# Fitting a minibinder to a bacterial GNAT acetyltransferase

The target, a bacterial GNAT-family acetyltransferase: MAGERPPDRILTARLTLRAWRPEDAPLIREAINTSLAHLRPWMPWAAHEPSSMEATTALLEKFRDDFTEGRDFHYGIFTRDERAVLGGTGLHPRIGPGALEIGYWLRETATRCGYATEAVAGLTRVALEELGVSRVEIRCDPRNTASAAVPRRLGYRHVTTLEANTLTPAGQPRDTMVWAQTAAELAGSRRGG

The starting binder, a 91-residue miniprotein: GRPFPMDHGDSQGYALGFVLFKFAVENEISEEDREALEDLGERLADARSEEELRRVMREARRVLERVEREAREGEAEVDREVLENLLRVLR

Co-folded model of the target and the binder:
Amino acid sequence: MAGERPPDRILTARLTLRAWRPEDAPLIREAINTSLAHLRPWMPWAAHEPSSMEATTALLEKFRDDFTEGRDFHYGIFTRDERAVLGGTGLHPRIGPGALEIGYWLRETATRCGYATEAVAGLTRVALEELGVSRVEIRCDPRNTASAAVPRRLGYRHVTTLEANTLTPAGQPRDTMVWAQTAAELAGSRRGG
Amino acid sequence: GRPFPMDHGDSQGYALGFVLFKFAVENEISEEDREALEDLGERLADARSEEELRRVMREARRVLERVEREAREGEAEVDREVLENLLRVLR
Repeated sequence: MAGERPPDRILTARLTLRAWRPEDAPLIREAINTSLAHLRPWMPWAAHEPSSMEATTALLEKFRDDFTEGRDFHYGIFTRDERAVLGGTGLHPRIGPGALEIGYWLRETATRCGYATEAVAGLTRVALEELGVSRVEIRCDPRNTASAAVPRRLGYRHVTTLEANTLTPAGQPRDTMVWAQTAAELAGSRRGG
Repeated sequence: GRPFPMDHGDSQGYALGFVLFKFAVENEISEEDREALEDLGERLADARSEEELRRVMREARRVLERVEREAREGEAEVDREVLENLLRVLR
């Protein structure tokens, strides 16, 4: 993936996945503030919520800078008209060369609509087909069955479950499922599926 | 206190970095150890390879082993369950 970046805008049937801009701060604040009880059990960053508008703007500036410099690729999950934030997602170059990790969260009111699966399908295609990485991974707590359902629905291979390899925000042992997909597996899934 | 970064994912490094940072802030340990653990928590969260992640985990484990000894000697006061869990996973 040397020198190549993902596009800062990806369209799916119902969504726009777009690199964050600092002016998105009011929209992401609304999504997070209405979803704190939903997010806190699973997302370590939610322990620091709610954040100020100023802190949120600075975070989005960092996300934009990271994207521009190729260090990390954070996207908002928006409605097609980009007037509402439904969640966040990303392509994270932190699992070694030729591979990207995909993470995601949804605001509470956007759950159970297939949006996470749709967003992740778009990122999977971009990573494997447009950027040409060899592999993408999704890592999730097996007890978060909603999150684990996303890679399963997309035909990712369940590589392993790491036992007690990490901790919850409260410091309790937690397992991690590792799901992966390669370009060959994606191409085979489309023909067979 | 220092803010802890946000990530849309839930990697091992990010999760452990958060808990380590929180441990450093919430317990009664030396200023030197607190600063070291805060820095290590951020480095865990920002690790960009498995090699870097494992190296930072080992550094964090060494500092926590010192904190554990100080707690046994009455020179630190810590949440022992969280400390034990951290030591177990940072091997």

The target's site includes a nonpolar patch (W45, L59, F63), strands bearing H74 and W105, the charged residues D72, R94, E101, R139 and R174, and a stretch from N165 to P173. The binder meets it with its N-terminal loop, helix 1, the loop after helix 2, and helix 4.

All structures and binding effects here are computed, not measured. Each round adds mutations to the template, the best binder so far, and mutated positions always belong to the binder.

## The loops and neighbouring helices

Q: What's the likely effect of R48L+E81D?

A: Likely a loss in binding. Binder R48 forms a salt bridge with target D72, whereas uncharged leucine only rests against target R71 and D72. Position 81, in helix 4, loses its faint contact with target Q172. The pose shifts, pulling binder M6 and D7 from target W45. The template stays.

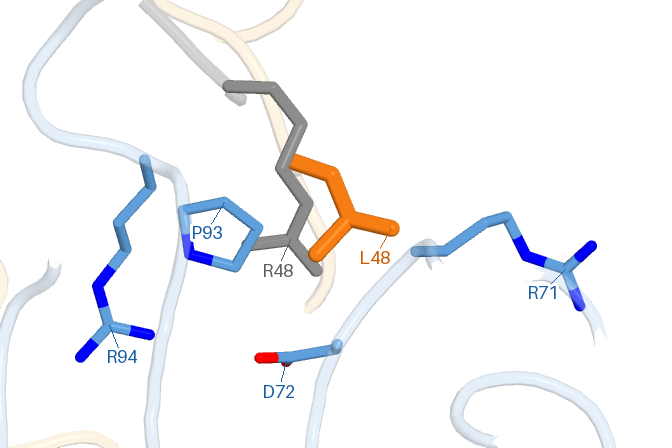
R48L near target R71, D72 and R94, with the old side chain gray, the new one orange and target residues blue. Dashes in these pictures mark polar contacts in a single prediction; the discussion ignores those that don't recur across predictions.

Q: Does D10E+Q12Y+Y14E improve predicted binding?

A: No, it makes it far worse. Loop position 10 trades its salt bridge with target R174 for contact with W45. In helix 1, position 12 loses its hydrogen bond to the target's N165 backbone, and position 14 leaves target P44 and W45 to pair with R94, near like-charged D72. These new contacts belong to a different pose, and none of the mutations is kept.

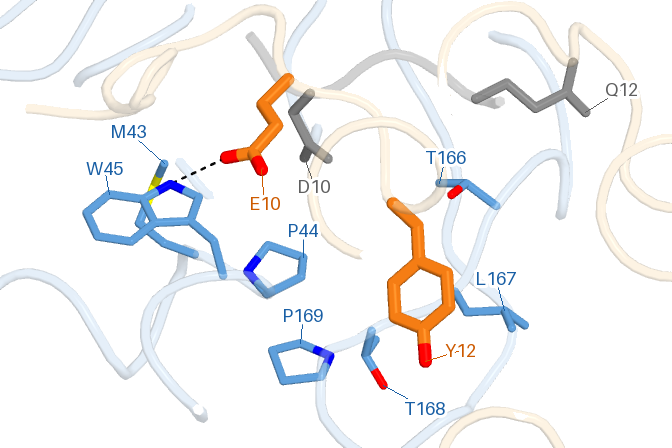
D10E+Q12Y beside target P44, W45 and T166 to P169.

Q: Say whether S11D+A47R+L86Y raises predicted binding.

A: It doesn't; it lowers it sharply. Binder D11 still touches target R94. Binder R47 pairs with target E101 but lies near the positive R94 and R139. In helix 4, Y86 meets target H48 where leucine lay against L167. The binder sits differently, so blame is hard to assign. The template stays.

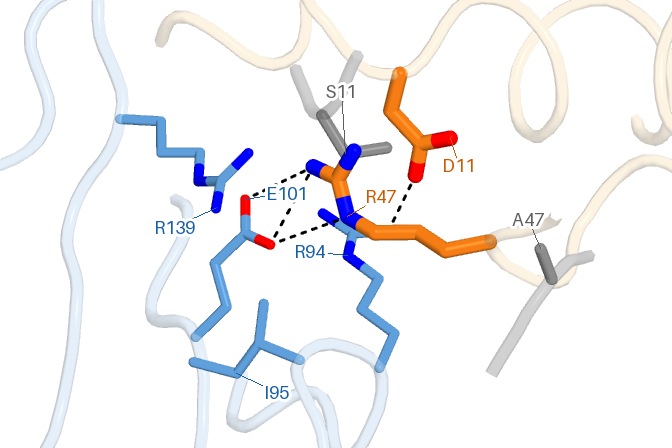
A47R+S11D near target R94, E101 and R139.

Q: Which direction does predicted affinity move with H8Y+A15N?

A: Upward. Binder H8 lies against target H74, G88, T89 and W105, with a backbone hydrogen bond to Y104. Tyrosine keeps these, adds G103, and hydrogen-bonds to W20 instead of W105. In helix 1, N15 settles against target T166, which alanine only grazes. The longer side chains may fill space better, though neither is tested alone. This becomes the template.

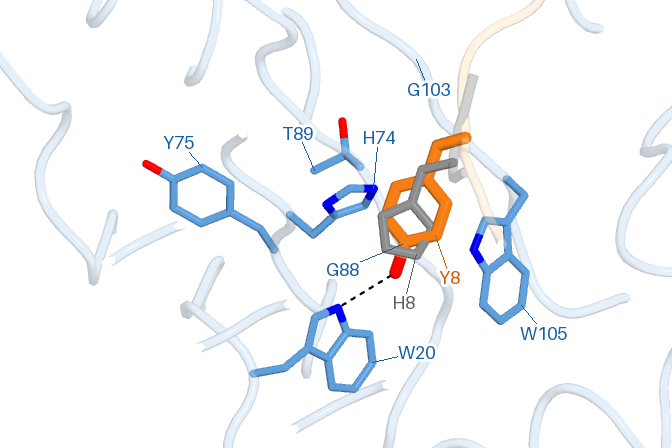
H8Y among target W20, H74, G88, T89 and W105.

Q: Would S11Y+F18A+R48Y be preferred over the template?

A: No, the template is predicted to bind better. Trimming F18 in helix 1 gives up target H48 and P169, leaving only P44. Binder Y11 leans on target R94, and Y48 swaps a hydrogen bond to the target's R71 backbone for bonds to K62 and D66. The pose shifts and binder Y8 loses several contacts, which may outweigh those additions.

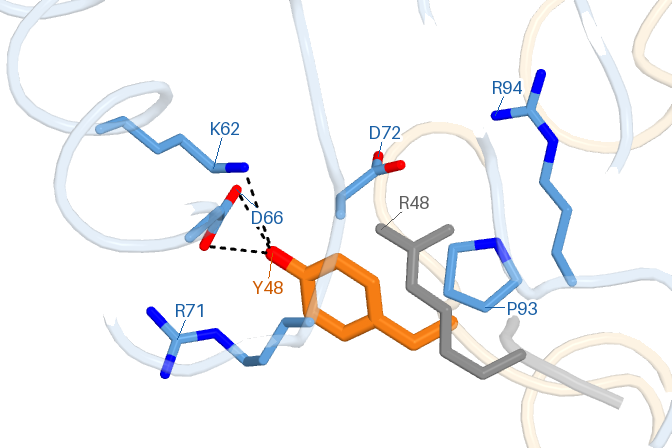
R48Y near target K62, D66, R71 and D72.

## Helix 3

Q: What's the likely effect of E68R?

A: Likely no real change. Neither side chain makes lasting contact with the target from this helix 3 position, which probably explains why reversing the charge matters so little. The template keeps E68.

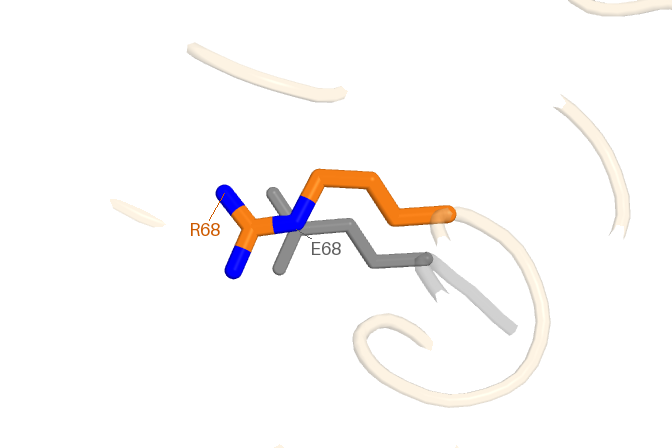
E68R, with no target residue close enough to draw.

## The N-terminal loop and helix 1

Q: Does M6F+Y8N improve predicted binding?

A: No, it makes it worse. Binder F6 keeps methionine's contacts with target W45, L59 and F63 and adds I28 and I32. The small, polar N8, however, merely brushes the strands that tyrosine lies against. Losing that ring is the likelier cost, and both mutations are dropped.

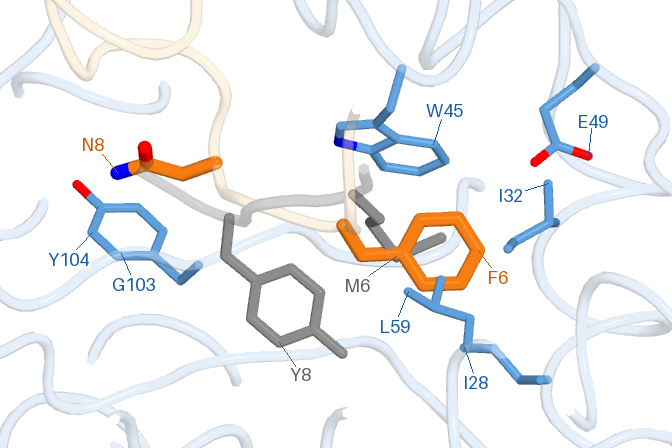
Y8N+M6F near target I28, I32, W45, L59 and Y104.

Q: Say whether G9A+F18H+A45Y raises predicted binding.

A: It doesn't; it lowers it. Binder positions 9 and 45 stay at the fringe of the interface. The more polar H18 keeps target P44 and H48 but loses P169, as alanine does. Binder Y8 also slips from target W20, H74 and G88, although M6 gains I28 and I32. The template stays.

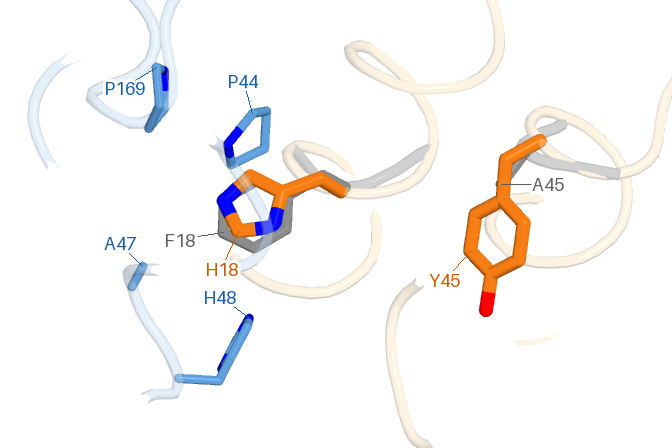
F18H+A45Y, with target P44, A47, H48 and P169 drawn.

Q: Which direction does predicted affinity move with P5S+D10N+N15T?

A: Downward. Neutral N10 gives up aspartate's salt bridge with target R174 and its contacts with C140 and D141, making a backbone hydrogen bond to E101 instead. Binder T15 adds a hydrogen bond to target T166, while position 5 loses a faint touch on W45. The missing charge pair is a plausible cause. The template stays.

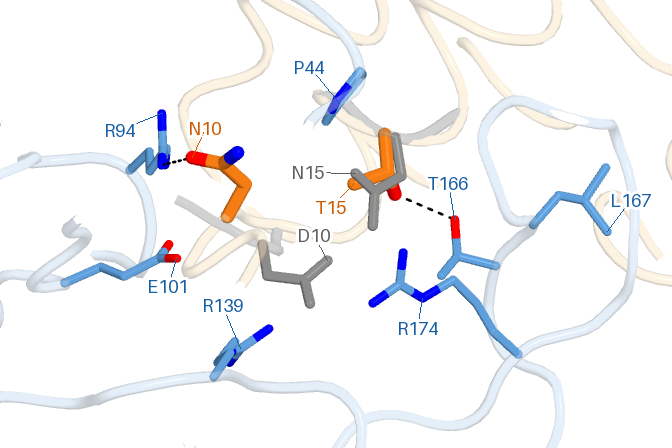
D10N+N15T near target E101, T166 and R174.

Q: Would Q12R be preferred over the template?

A: No; neither is predicted to bind better, so Q12 stays. Arginine loses glutamine's hydrogen bond to the target's N165 backbone, and binder L16 leaves T166, while binder D10 picks up target E101 and R139. Either the changes offset each other or that bond contributes little.

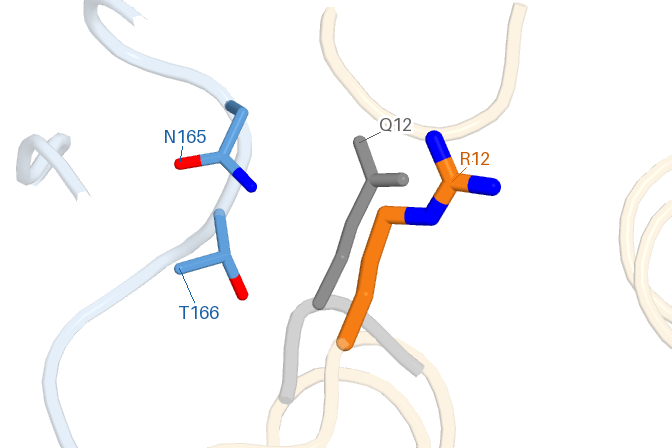
Q12R beside target N165 and T166.

Q: What's the likely effect of N15K+K22M+R48Y?

A: Likely a loss in binding. Binder K15 still rests on target T166. M22, in helix 1, cannot donate lysine's hydrogen bond to the target's P169 backbone, and Y48 touches target R71 without arginine's bond to its backbone. Either lost bond could matter. The template stays.

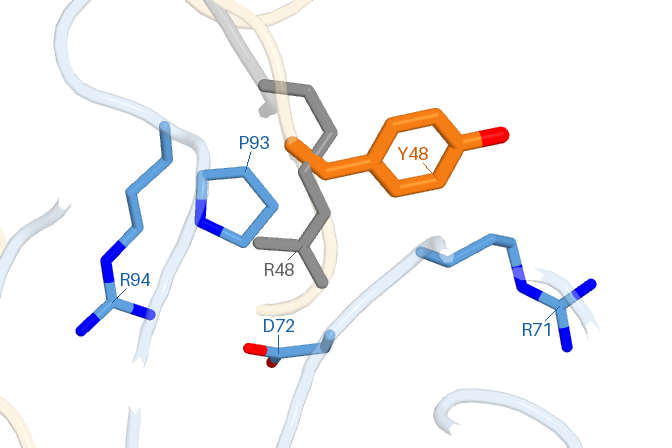
R48Y near target R71, D72 and R94.

Q: Does D7Y+F18L+N85V improve predicted binding?

A: No, it makes it far worse. Binder Y7 touches target H92 but forfeits aspartate's salt bridge with R94 and backbone hydrogen bond to W45. Binder L18 keeps target P169 but loses P44 and H48. In helix 4, V85 retains target L167 and P173 without asparagine's hydrogen bond to the G171 backbone. Losses spread across the interface may add up. The template stays.

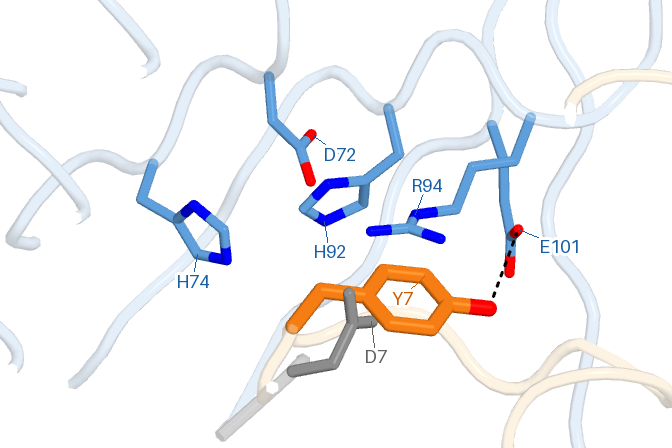
D7Y near target D72, H92 and R94.

Q: Say whether S11N+L16I+S49D raises predicted binding.

A: It doesn't; binding is about flat. Binder N11 gains a hydrogen bond to target E101 and firmer contact with R94, while I16 keeps T166 but loses L167. Binder D49 remains peripheral. Gains and losses may cancel, and the template stays.

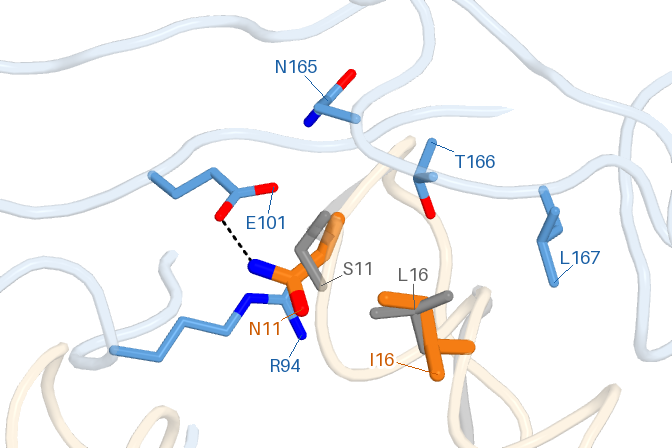
L16I+S11N near target R94, E101, T166 and L167.

Q: Which direction does predicted affinity move with Q12H+L16F?

A: Steeply downward. Binder H12 hydrogen-bonds to target R139 instead of the N165 backbone, and F16 touches T166 and L167 just as leucine does. Q12R loses the same bond harmlessly, so these contacts do not explain the drop. The rigid rings may fit poorly. The template stays.

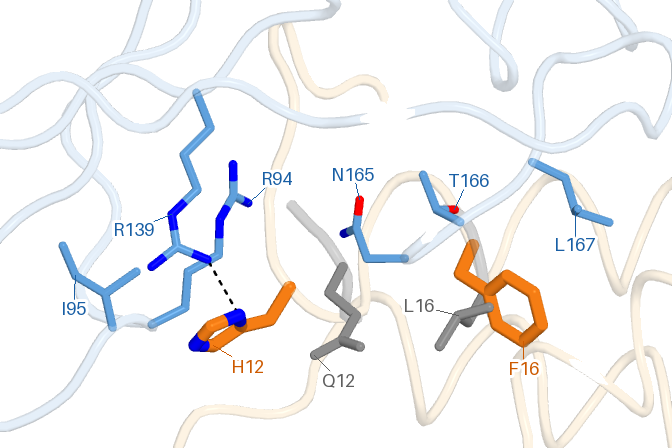
Q12H+L16F near target R139, N165, T166 and L167.

Q: Would V25T be preferred over the template?

A: Yes, it is predicted to bind better and becomes the template. Threonine resembles valine in shape, with a hydroxyl replacing a methyl group. Neither makes lasting target contact from this helix 1 position, so the contacts leave the gain unexplained.

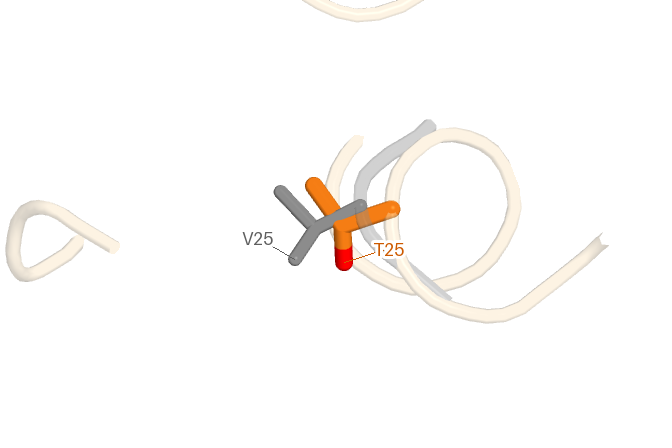
V25T, with no target residue close enough to draw.

## The loops and helix 4

Q: What's the likely effect of D7N+N15P+L86M?

A: Likely a loss in binding. Binder N7 reduces the salt bridge with target R94 to a hydrogen bond and loses the backbone bond to W45. P15 loosens contact with target T166, and proline may distort helix 1. Binder M86 still meets target L167, but Y8 loses its backbone bond to target Y104. The template stays.

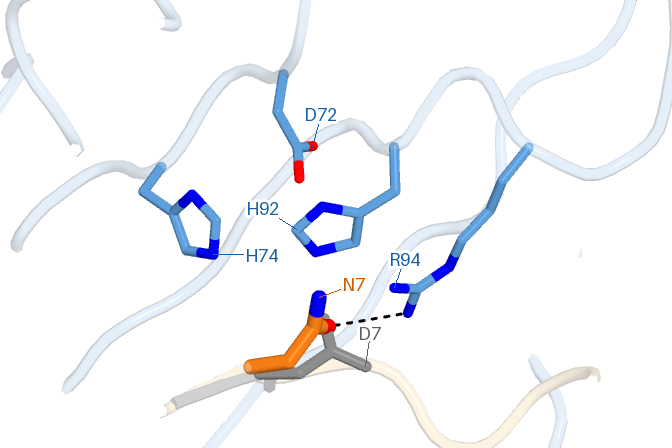
D7N near target D72, H92 and R94.

Q: Does F4Y+D7S+R48S improve predicted binding?

A: No, it makes it worse. Binder S7 keeps the backbone bond to target W45 but offers R94 only a hydrogen bond. Binder S48 bonds backbone to backbone with target G96, giving up the salt bridge that R48 makes with D72 in this template. Position 4 loses a slight touch on target H48. Removing both charge pairs may be the cost. The template stays.

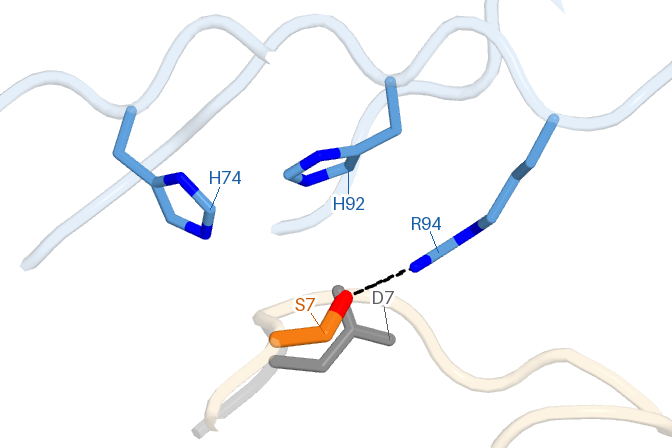
D7S near target H74, H92 and R94.

Q: Say whether P5R+G41A+V82I raises predicted binding.

A: It does, and all three are kept. The larger I82, in helix 4, rests on target G171, which valine only grazes. A41 makes no lasting target contact but may steady helix 2. Binder R5 sits near like-charged target K62, hardly an obvious benefit. The loop also rearranges: binder Y8 gains target I28 and I32, M6 leaves W45 and F63 and gains A55, and D7 loses its backbone bond to W45. No single mutation can be credited.

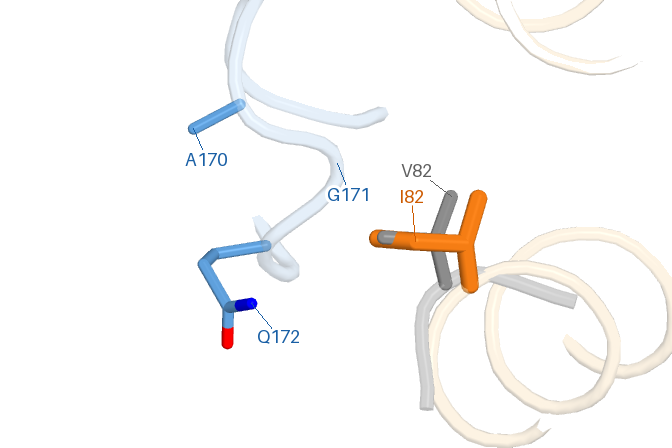
V82I beside target A170, G171 and Q172.

## What this target wants from a binder

The best design carries P5R+H8Y+A15N+V25T+G41A+V82I and is predicted, with a confidently modelled interface, to bind far better than the start: GRPFRMDYGDSQGYNLGFVLFKFATENEISEEDREALEDLAERLADARSEEELRRVMREARRVLERVEREAREGEAEVDREILENLLRVLR

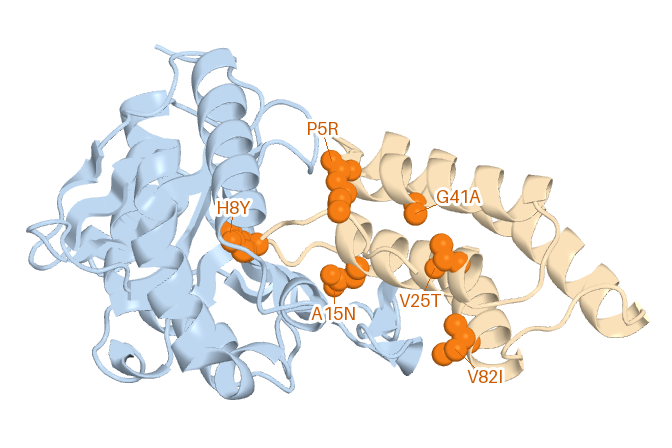
The final complex, with the target pale blue, the binder pale orange and side chains that differ from the start as orange spheres.

The predictions favor an aromatic ring at binder position 8. Its tyrosine ends up against target I28, I32, W45, L59 and F63, away from the strands it first occupies, with binder M6 alongside on L59. They also favor phenylalanine at 18, spanning target H48 and P169, and aliphatic side chains at 16, 19, 82, 86 and 89 covering target N165 to G171.

Among polar binder residues, the predictions favor D10 paired with target R174, N85 bonded to the G171 backbone, and R48 by R71 and D72. Every variant replacing D7 fares worse, although its contacts do not persist in the final model. Threonine at 25 is favored for reasons the contacts do not show, while arginine is tolerated at 12 and 68.

The designs predicted to bind worse suggest avoiding smaller side chains at 8 or 18, loss of charge at 7, 10 or 48, proline within helix 1, and rings at 12 and 16 together. Most of these lessons come from combined mutations, so the contribution of each position remains an inference.